# Minibinder substitutions against adenine phosphoribosyltransferase

Target, adenine phosphoribosyltransferase: MTASTKDILATAIRSIPDYPKPGIIFRDITTLLGDAAAFRLAVDELVKPYEGLGVDKIAGMEARGFILGGAMAHQLSAGFVPIRKKGKLPYRTVSMAYALEYGTDEMEIHVDAVKPGEKVILCDDLIATGGTAVGAVKLLRQIGAEVVSACFVIDLPDLGGRKALEALGVEVRTLAEFSGH

Starting binder: QSSAERAKKLLKAIIAFFKRLGLKADDREIAYLYLGLMNAPLSELADIAREFLEDQPDIRKRLEEAKKKRGLSEEEVEELVEEFVEAVKEVRSQ

Co-folded model of the target and the binder:
Amino acid sequence: MTASTKDILATAIRSIPDYPKPGIIFRDITTLLGDAAAFRLAVDELVKPYEGLGVDKIAGMEARGFILGGAMAHQLSAGFVPIRKKGKLPYRTVSMAYALEYGTDEMEIHVDAVKPGEKVILCDDLIATGGTAVGAVKLLRQIGAEVVSACFVIDLPDLGGRKALEALGVEVRTLAEFSGH
Amino acid sequence: QSSAERAKKLLKAIIAFFKRLGLKADDREIAYLYLGLMNAPLSELADIAREFLEDQPDIRKRLEEAKKKRGLSEEEVEELVEEFVEAVKEVRSQ
């Protein structure tokens, strides 16, 4: 990805000016999703590393990972696998509790979401601490997926999520980084 | 201090804030609060924290449920916000 493309995407991940009050800037990926040119560019850049690799499925985490992952799956001619909080998917599911420093939650996928050995890319809008992404990787592997890569629009590298996924043997791709002062 | 060290301290403050309120948060909620508080003027940190709790219907609902379970008054929630903001200010000044 070029430096110019990176700057365009970072600019499109725009703060909401004067929110909640004048002079405050709140960063929100929703502005990128709502800008047609930025959204196309983001999806194109997310897809680019996976073209020609025989990716079978894109697994997207609820709910912005559905938006980005659905678009990626369409461009790659891959299937889409939704990953949701427990109790939201109909039919038979498998679930995994994942522990976070601030509590425990559960996510689920359908028992037949992938065939054993299928190549799956995990997708979401951002990675921070990596707790939910690590849980998603483990859940996908539990049903037989080959999860070798994960992609995100936003990386917060100081929070360690990239390293947590790399420790599981998952390559991490991101489009923009934000770090502290 | 390095930016990674400040990030870890901010993360701990955010996690403590959620825990004291009785809230679970996912990685996205933590990331949004982290990003909003990392770069905002210090005078606006309290408003950002309050907006985070009030303007997201799912979080607002969970906060009301947590307040009932823990017996937290509106005054106690505001005190937790103020303590959280002071912790963030301290981390950013390092």

All structures and effects on binding described here were computed, not measured.

## The second helix and its neighbours

Introducing G36→A/E44→L produced no predicted shift in binding, and the starting design remained the reference. Binder position 36 made no lasting contact with either side chain. E44 had only grazed target K21 and P22, so leucine had little to disrupt.

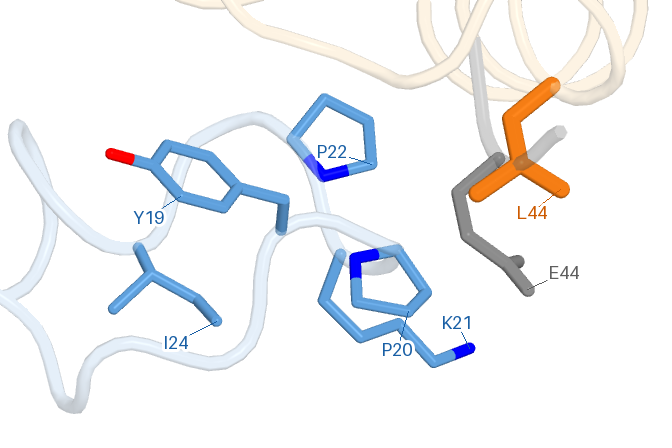
E44→L near target K21 and P22, with the old side chain gray, the new one orange and target residues blue. These views use one predicted model apiece and draw its polar contacts as dashes; the text counts only contacts that most of the models share.

The model suggested that A31→V/L35→F left affinity far lower than before. A31 had rested against target L126, and L35 against target L156. The mutant could not be placed reliably, but both substitutions added bulk, which may have crowded this hydrophobic patch.

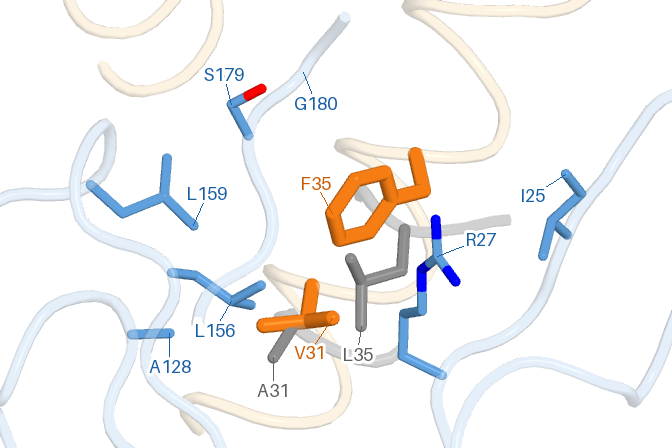
L35→F and A31→V with target R27, A128, L156 and L159.

D55→E/R62→K tended to leave predicted binding alone and was not kept. Both substitutions preserved charge at binder positions lacking steady contacts. K62 came near the similarly positive target K85 without evident cost.

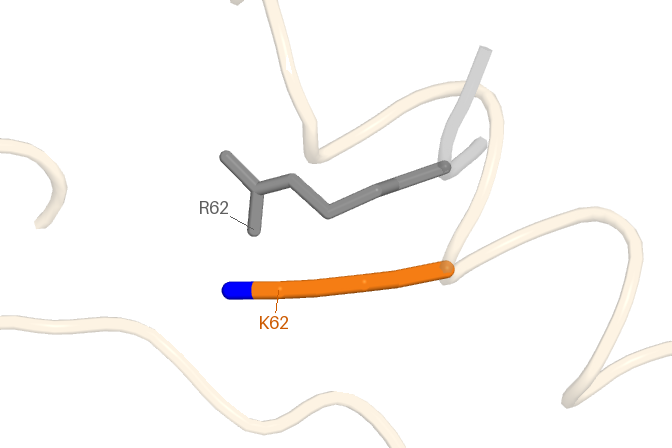
R62→K, with no target residue close enough to be drawn.

With A7→L/L35→F, computed affinity decreased relative to the reference. The larger residues replaced an alanine lying against target D158 and the leucine touching target L156, and no reliable complex emerged. L35→F had now appeared in two weaker mutants, though never alone.

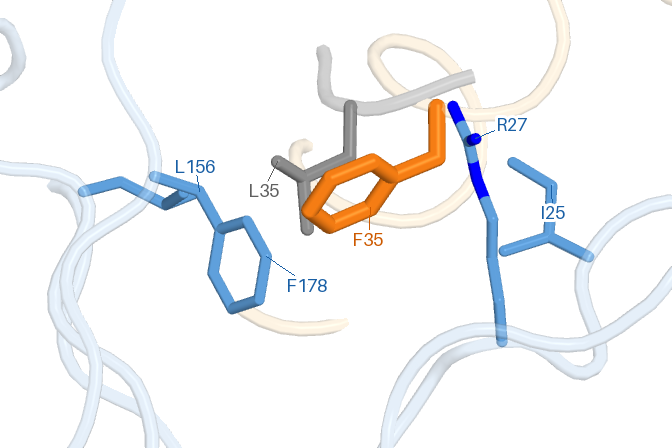
L35→F with target I25, R27, L156 and F178.

## Polar anchors and nearby leucines

Introducing R28→I/E44→S brought a predicted decline in binding, with an uncertain pose. Binder R28 had formed salt bridges with target D124 and D125, despite lying near target R64. Isoleucine cannot pair with acids, a likelier cause than the change at the peripheral E44.

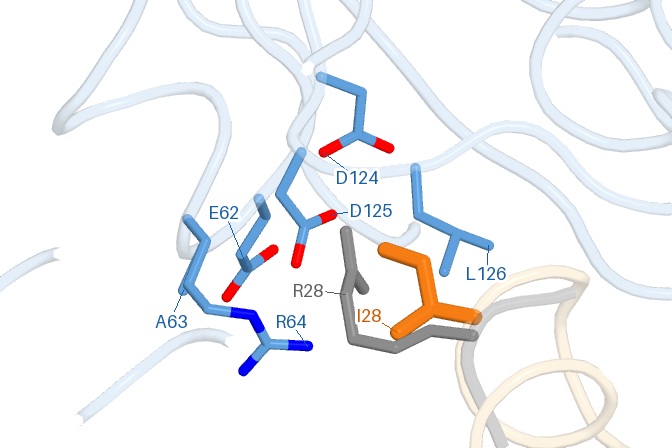
R28→I with target R64, D124, D125 and L126.

According to the model, L11→K left affinity much lower. Binder L11 had nestled against target T129 and L159. With no dependable pose the reason is an inference, but burying a charge on this largely nonpolar surface would be costly.

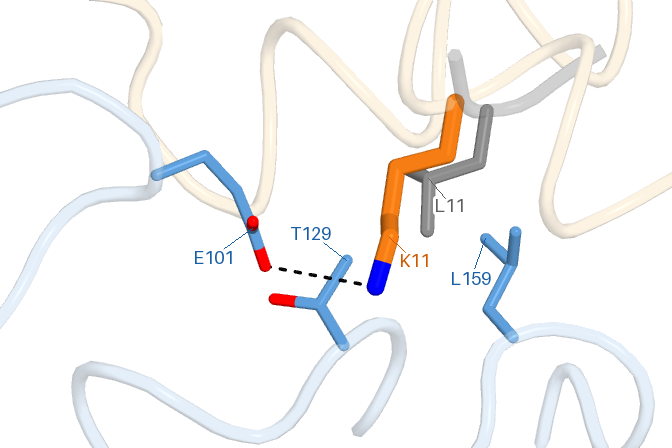
L11→K with target E101, T129 and L159.

K24→Y tended to worsen modelled binding and left the placement unresolved. The binder's loop lysine had leaned on target T104 and hydrogen-bonded to its backbone. A bulky ring may have been unable to reproduce that reach.

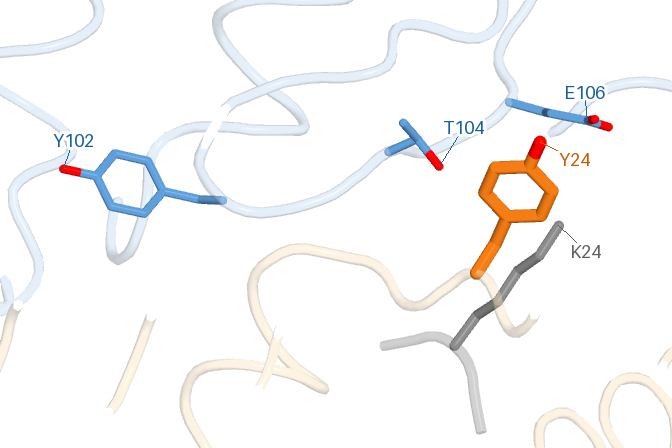
K24→Y with target Y102, T104 and E106.

For R28→L/L35→N, predicted affinity fell far below the reference, again without a trustworthy pose. The mutant removed the charge facing target D124 and D125 and put a polar amide where leucine had met target L156. Either mismatch could have been responsible.

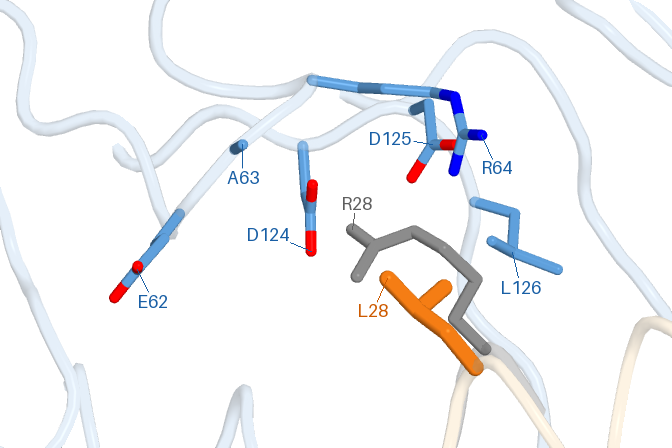
R28→L, laid onto the earlier design's pose, with target R64, D124 and D125.

## Contacts with the target's K21 and Y102 loops

Introducing L23→V/D47→E gave a large predicted improvement, and this mutant became the reference. Binder E47 kept the salt bridge to target K21 and, being longer, also lay against that lysine. V23 gave up a faint contact with target Y102. Elsewhere, binder D26 paired with target K85, Y32 met target D28, and D27 traded contact with target A128 for L100. Neither substitution could be credited alone.

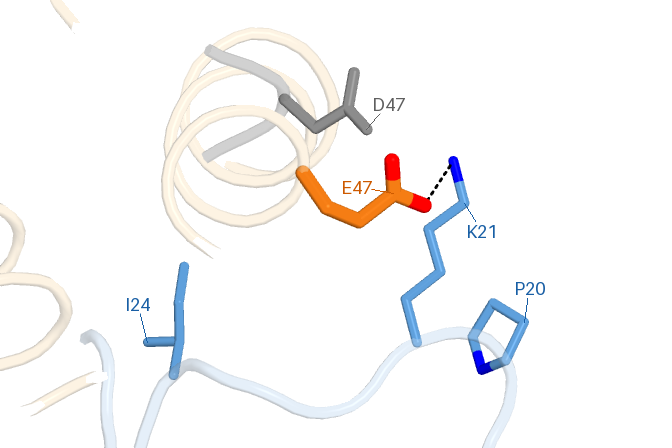
D47→E with target P20, K21 and I24.

The model put affinity far lower after I15→M/D26→Q. Binder I15 had touched target E101 and Y102, whereas methionine retained only E101. Neutral Q26 lost the salt bridge to target K85. The pose moved, and binder Y32 lost its hydrogen bond to target D125.

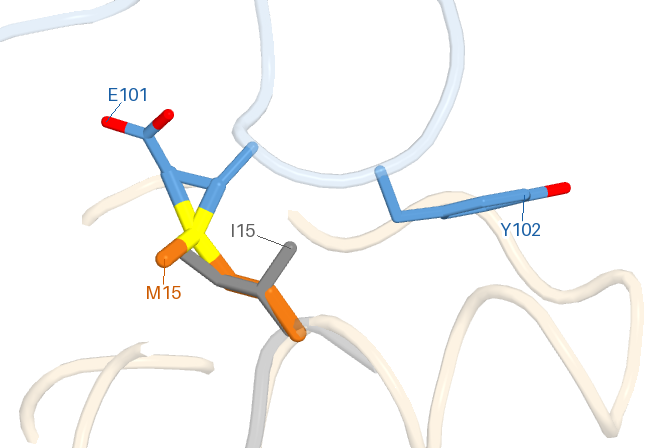
I15→M with target E101 and Y102, the old binder laid onto the new pose.

I15→N alone worsened predicted binding sharply. Asparagine likewise kept target E101 but lost Y102, as did binder I30, and the Y32 hydrogen bond disappeared again. A branched hydrophobic residue at position 15 apparently helped seat the binder against this loop.

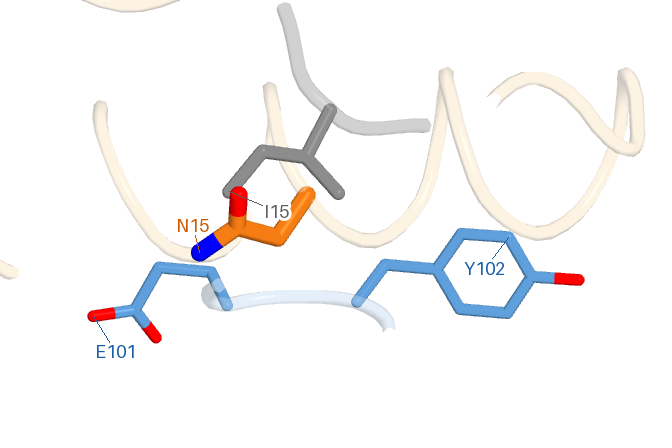
I15→N with target E101 and Y102.

## The first helix and the central face

With A7→G/R62→K, computed affinity rose, and the mutant became the new reference. Binder G7 gave up alanine's contact with target D158 and only brushed L159, K62 made no steady contact, and E47 lost its salt bridge. These contacts did not explain the gain. The earlier neutral mutant containing R62→K pointed toward glycine, without isolating it.

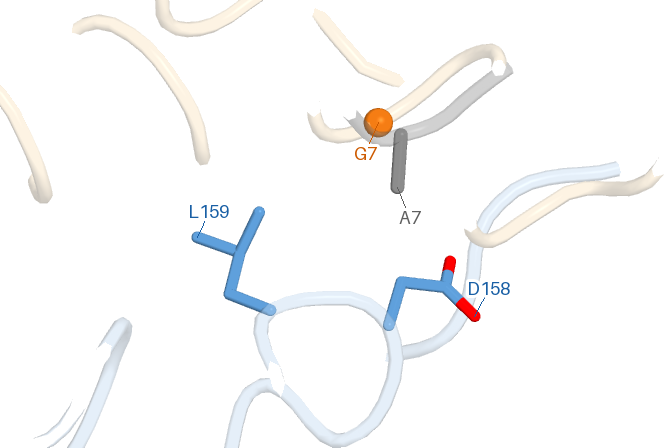
A7→G with target D158 and L159.

Introducing Y32→E/E51→F caused a steep predicted decline. Binder Y32 had fitted among target F26, D28, I29, D125 and L126, hydrogen-bonding to D125. Glutamate exchanged all this for a salt bridge with target R64. F51, replacing a marginal contact with target G23, reached Y19, P20 and F26, but these additions apparently could not compensate.

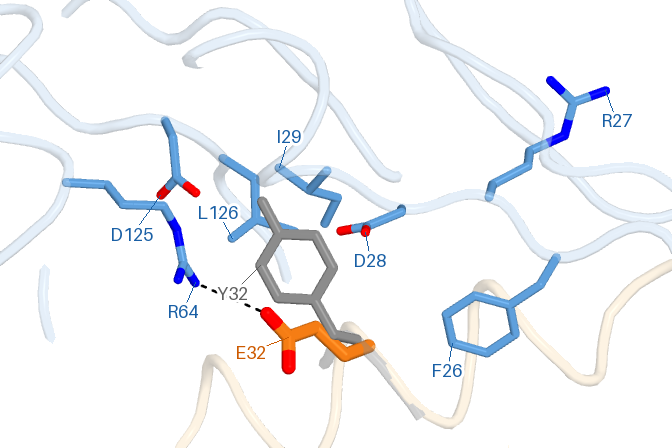
Y32→E with target F26, D28, I29, R64, D125 and L126.

The model indicated that N39→E lowered affinity. Binder N39 had touched target H181 and hydrogen-bonded to the backbone of S179 and H181. Glutamate paired with target R27 instead. Unlike an amide, a carboxylate cannot donate hydrogen bonds, which may explain the poor trade.

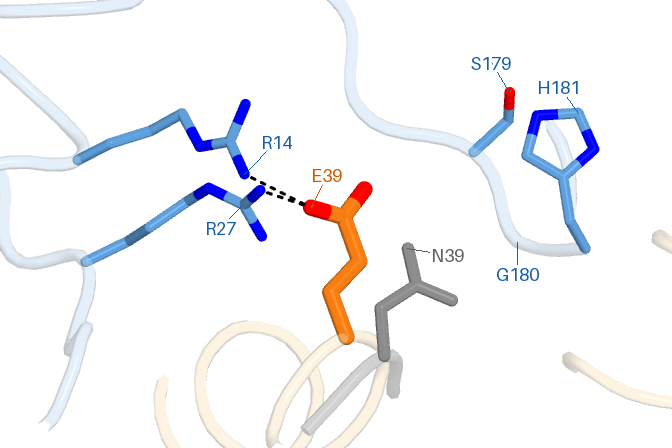
N39→E with target R27, S179, G180 and H181.

R28→V/G36→Y tended to weaken predicted binding. Binder V28 lost the salt bridges to target D124 and D125 and merely skimmed R64, while Y36 turned a slight contact with target F26 into packing against F26 and R27. Every mutant lacking R28 had fared worse, although each carried another substitution.

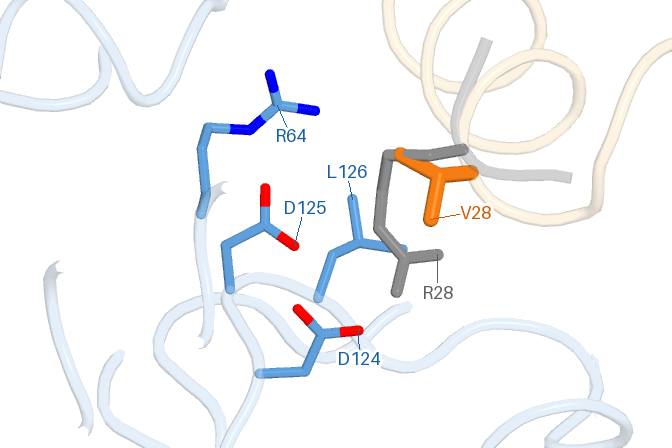
R28→V with target R64, D124, D125 and L126.

For R6→S/Y32→R, modelled affinity dropped far below the reference. Binder S6 lost arginine's hydrogen bond to the target H181 backbone. R32 formed a salt bridge with target D28, but sat near the positive R64 and lacked the ring's packing. Neither charge appeared to replace tyrosine, though neither was tested alone.

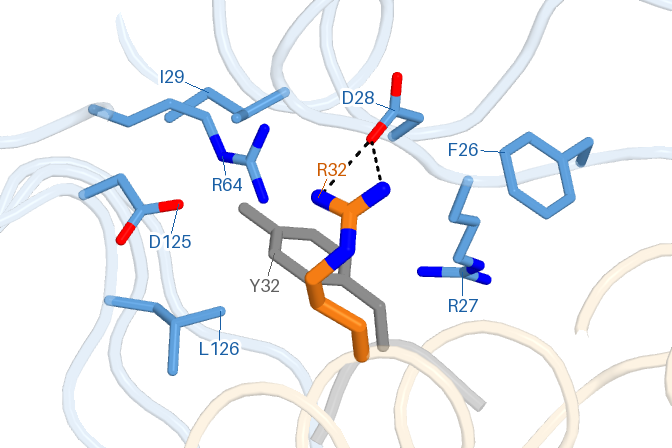
Y32→R with target F26, D28, R64, D125 and L126.

## The third and second helices

Introducing E44→D/I48→R produced a large predicted loss of binding. Binder D44 lost a glancing contact with target P22, while R48 hydrogen-bonded to the target P20 backbone where isoleucine had made no steady contact. These local changes explained little. Farther away, binder A31 lost target L126 and Y32 lost its hydrogen bond to target D125, suggesting a disturbed central fit.

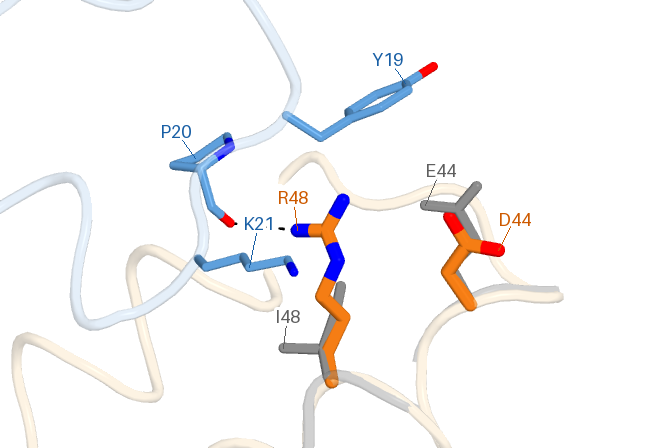
I48→R and E44→D with target Y19, P20 and K21, the old binder laid onto the new pose.

The model suggested that A31→G raised affinity, and it was kept. Alanine had pressed against target L126, whereas glycine only lightly touched L126, A128 and L156. Removing the methyl group may have let the helix settle differently, consistent with the poor mutant containing valine here. The pose shifted: binder S3 bonded to the target G180 backbone and L11 regained target T129, while I15 lost target Y102 and D26 lost target K85.

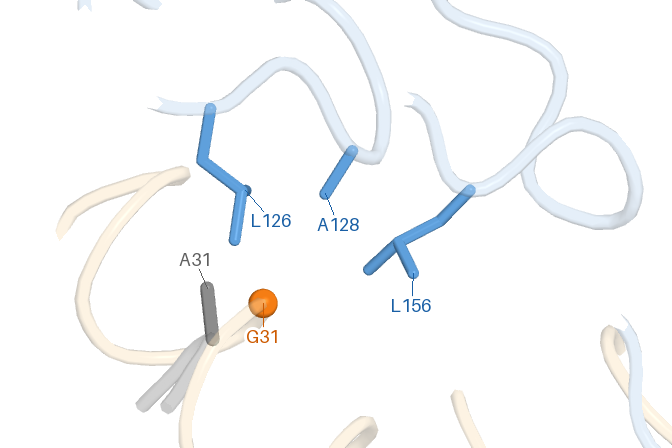
A31→G with target L126, A128 and L156.

## What the predictions favor

The best design carried A7→G/L23→V/A31→G/D47→E/R62→K. It had a confidently modelled interface and was predicted to bind far better than the start.

Final binder: QSSAERGKKLLKAIIAFFKRLGVKADDREIGYLYLGLMNAPLSELAEIAREFLEDQPDIRKKLEEAKKKRGLSEEEVEELVEEFVEAVKEVRSQ

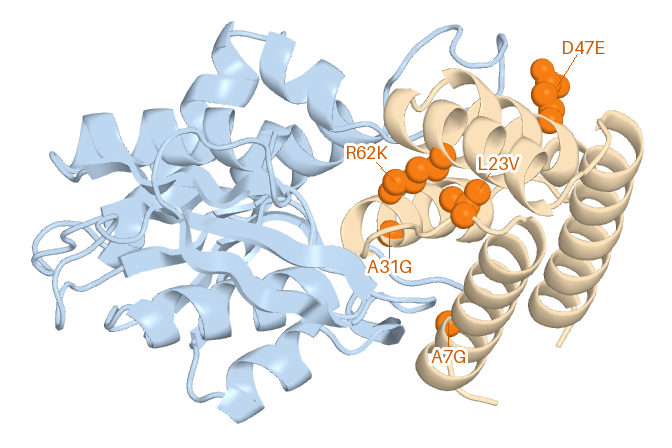
The whole final complex, with the target pale blue, the binder pale orange and side chains that differ from the start as orange spheres.

The predictions favor a second helix that presents polar anchors around a very small residue at position 31. In the final model, binder D27 hydrogen-bonded along target A128 to G130, although it was never varied. R28 paired with target D124, and Y32 combined ring packing against target I29 and L126 with a hydrogen bond to D125.

Around this core, the model prefers hydrophobic L11 against target T129 and L159, I15 beside target E101, and an amide at position 39 for the target's C-terminal backbone. Less certainly, it favors keeping binder K24 and L35, with glycine at position 7 and glutamate at 47 facing target K21.

The predictions argue against added bulk at binder positions 7, 31 and 35, charge at 11 or 32, and removal of R28, though much of this evidence came from paired substitutions. New salt bridges did not make up for lost packing or backbone hydrogen bonds.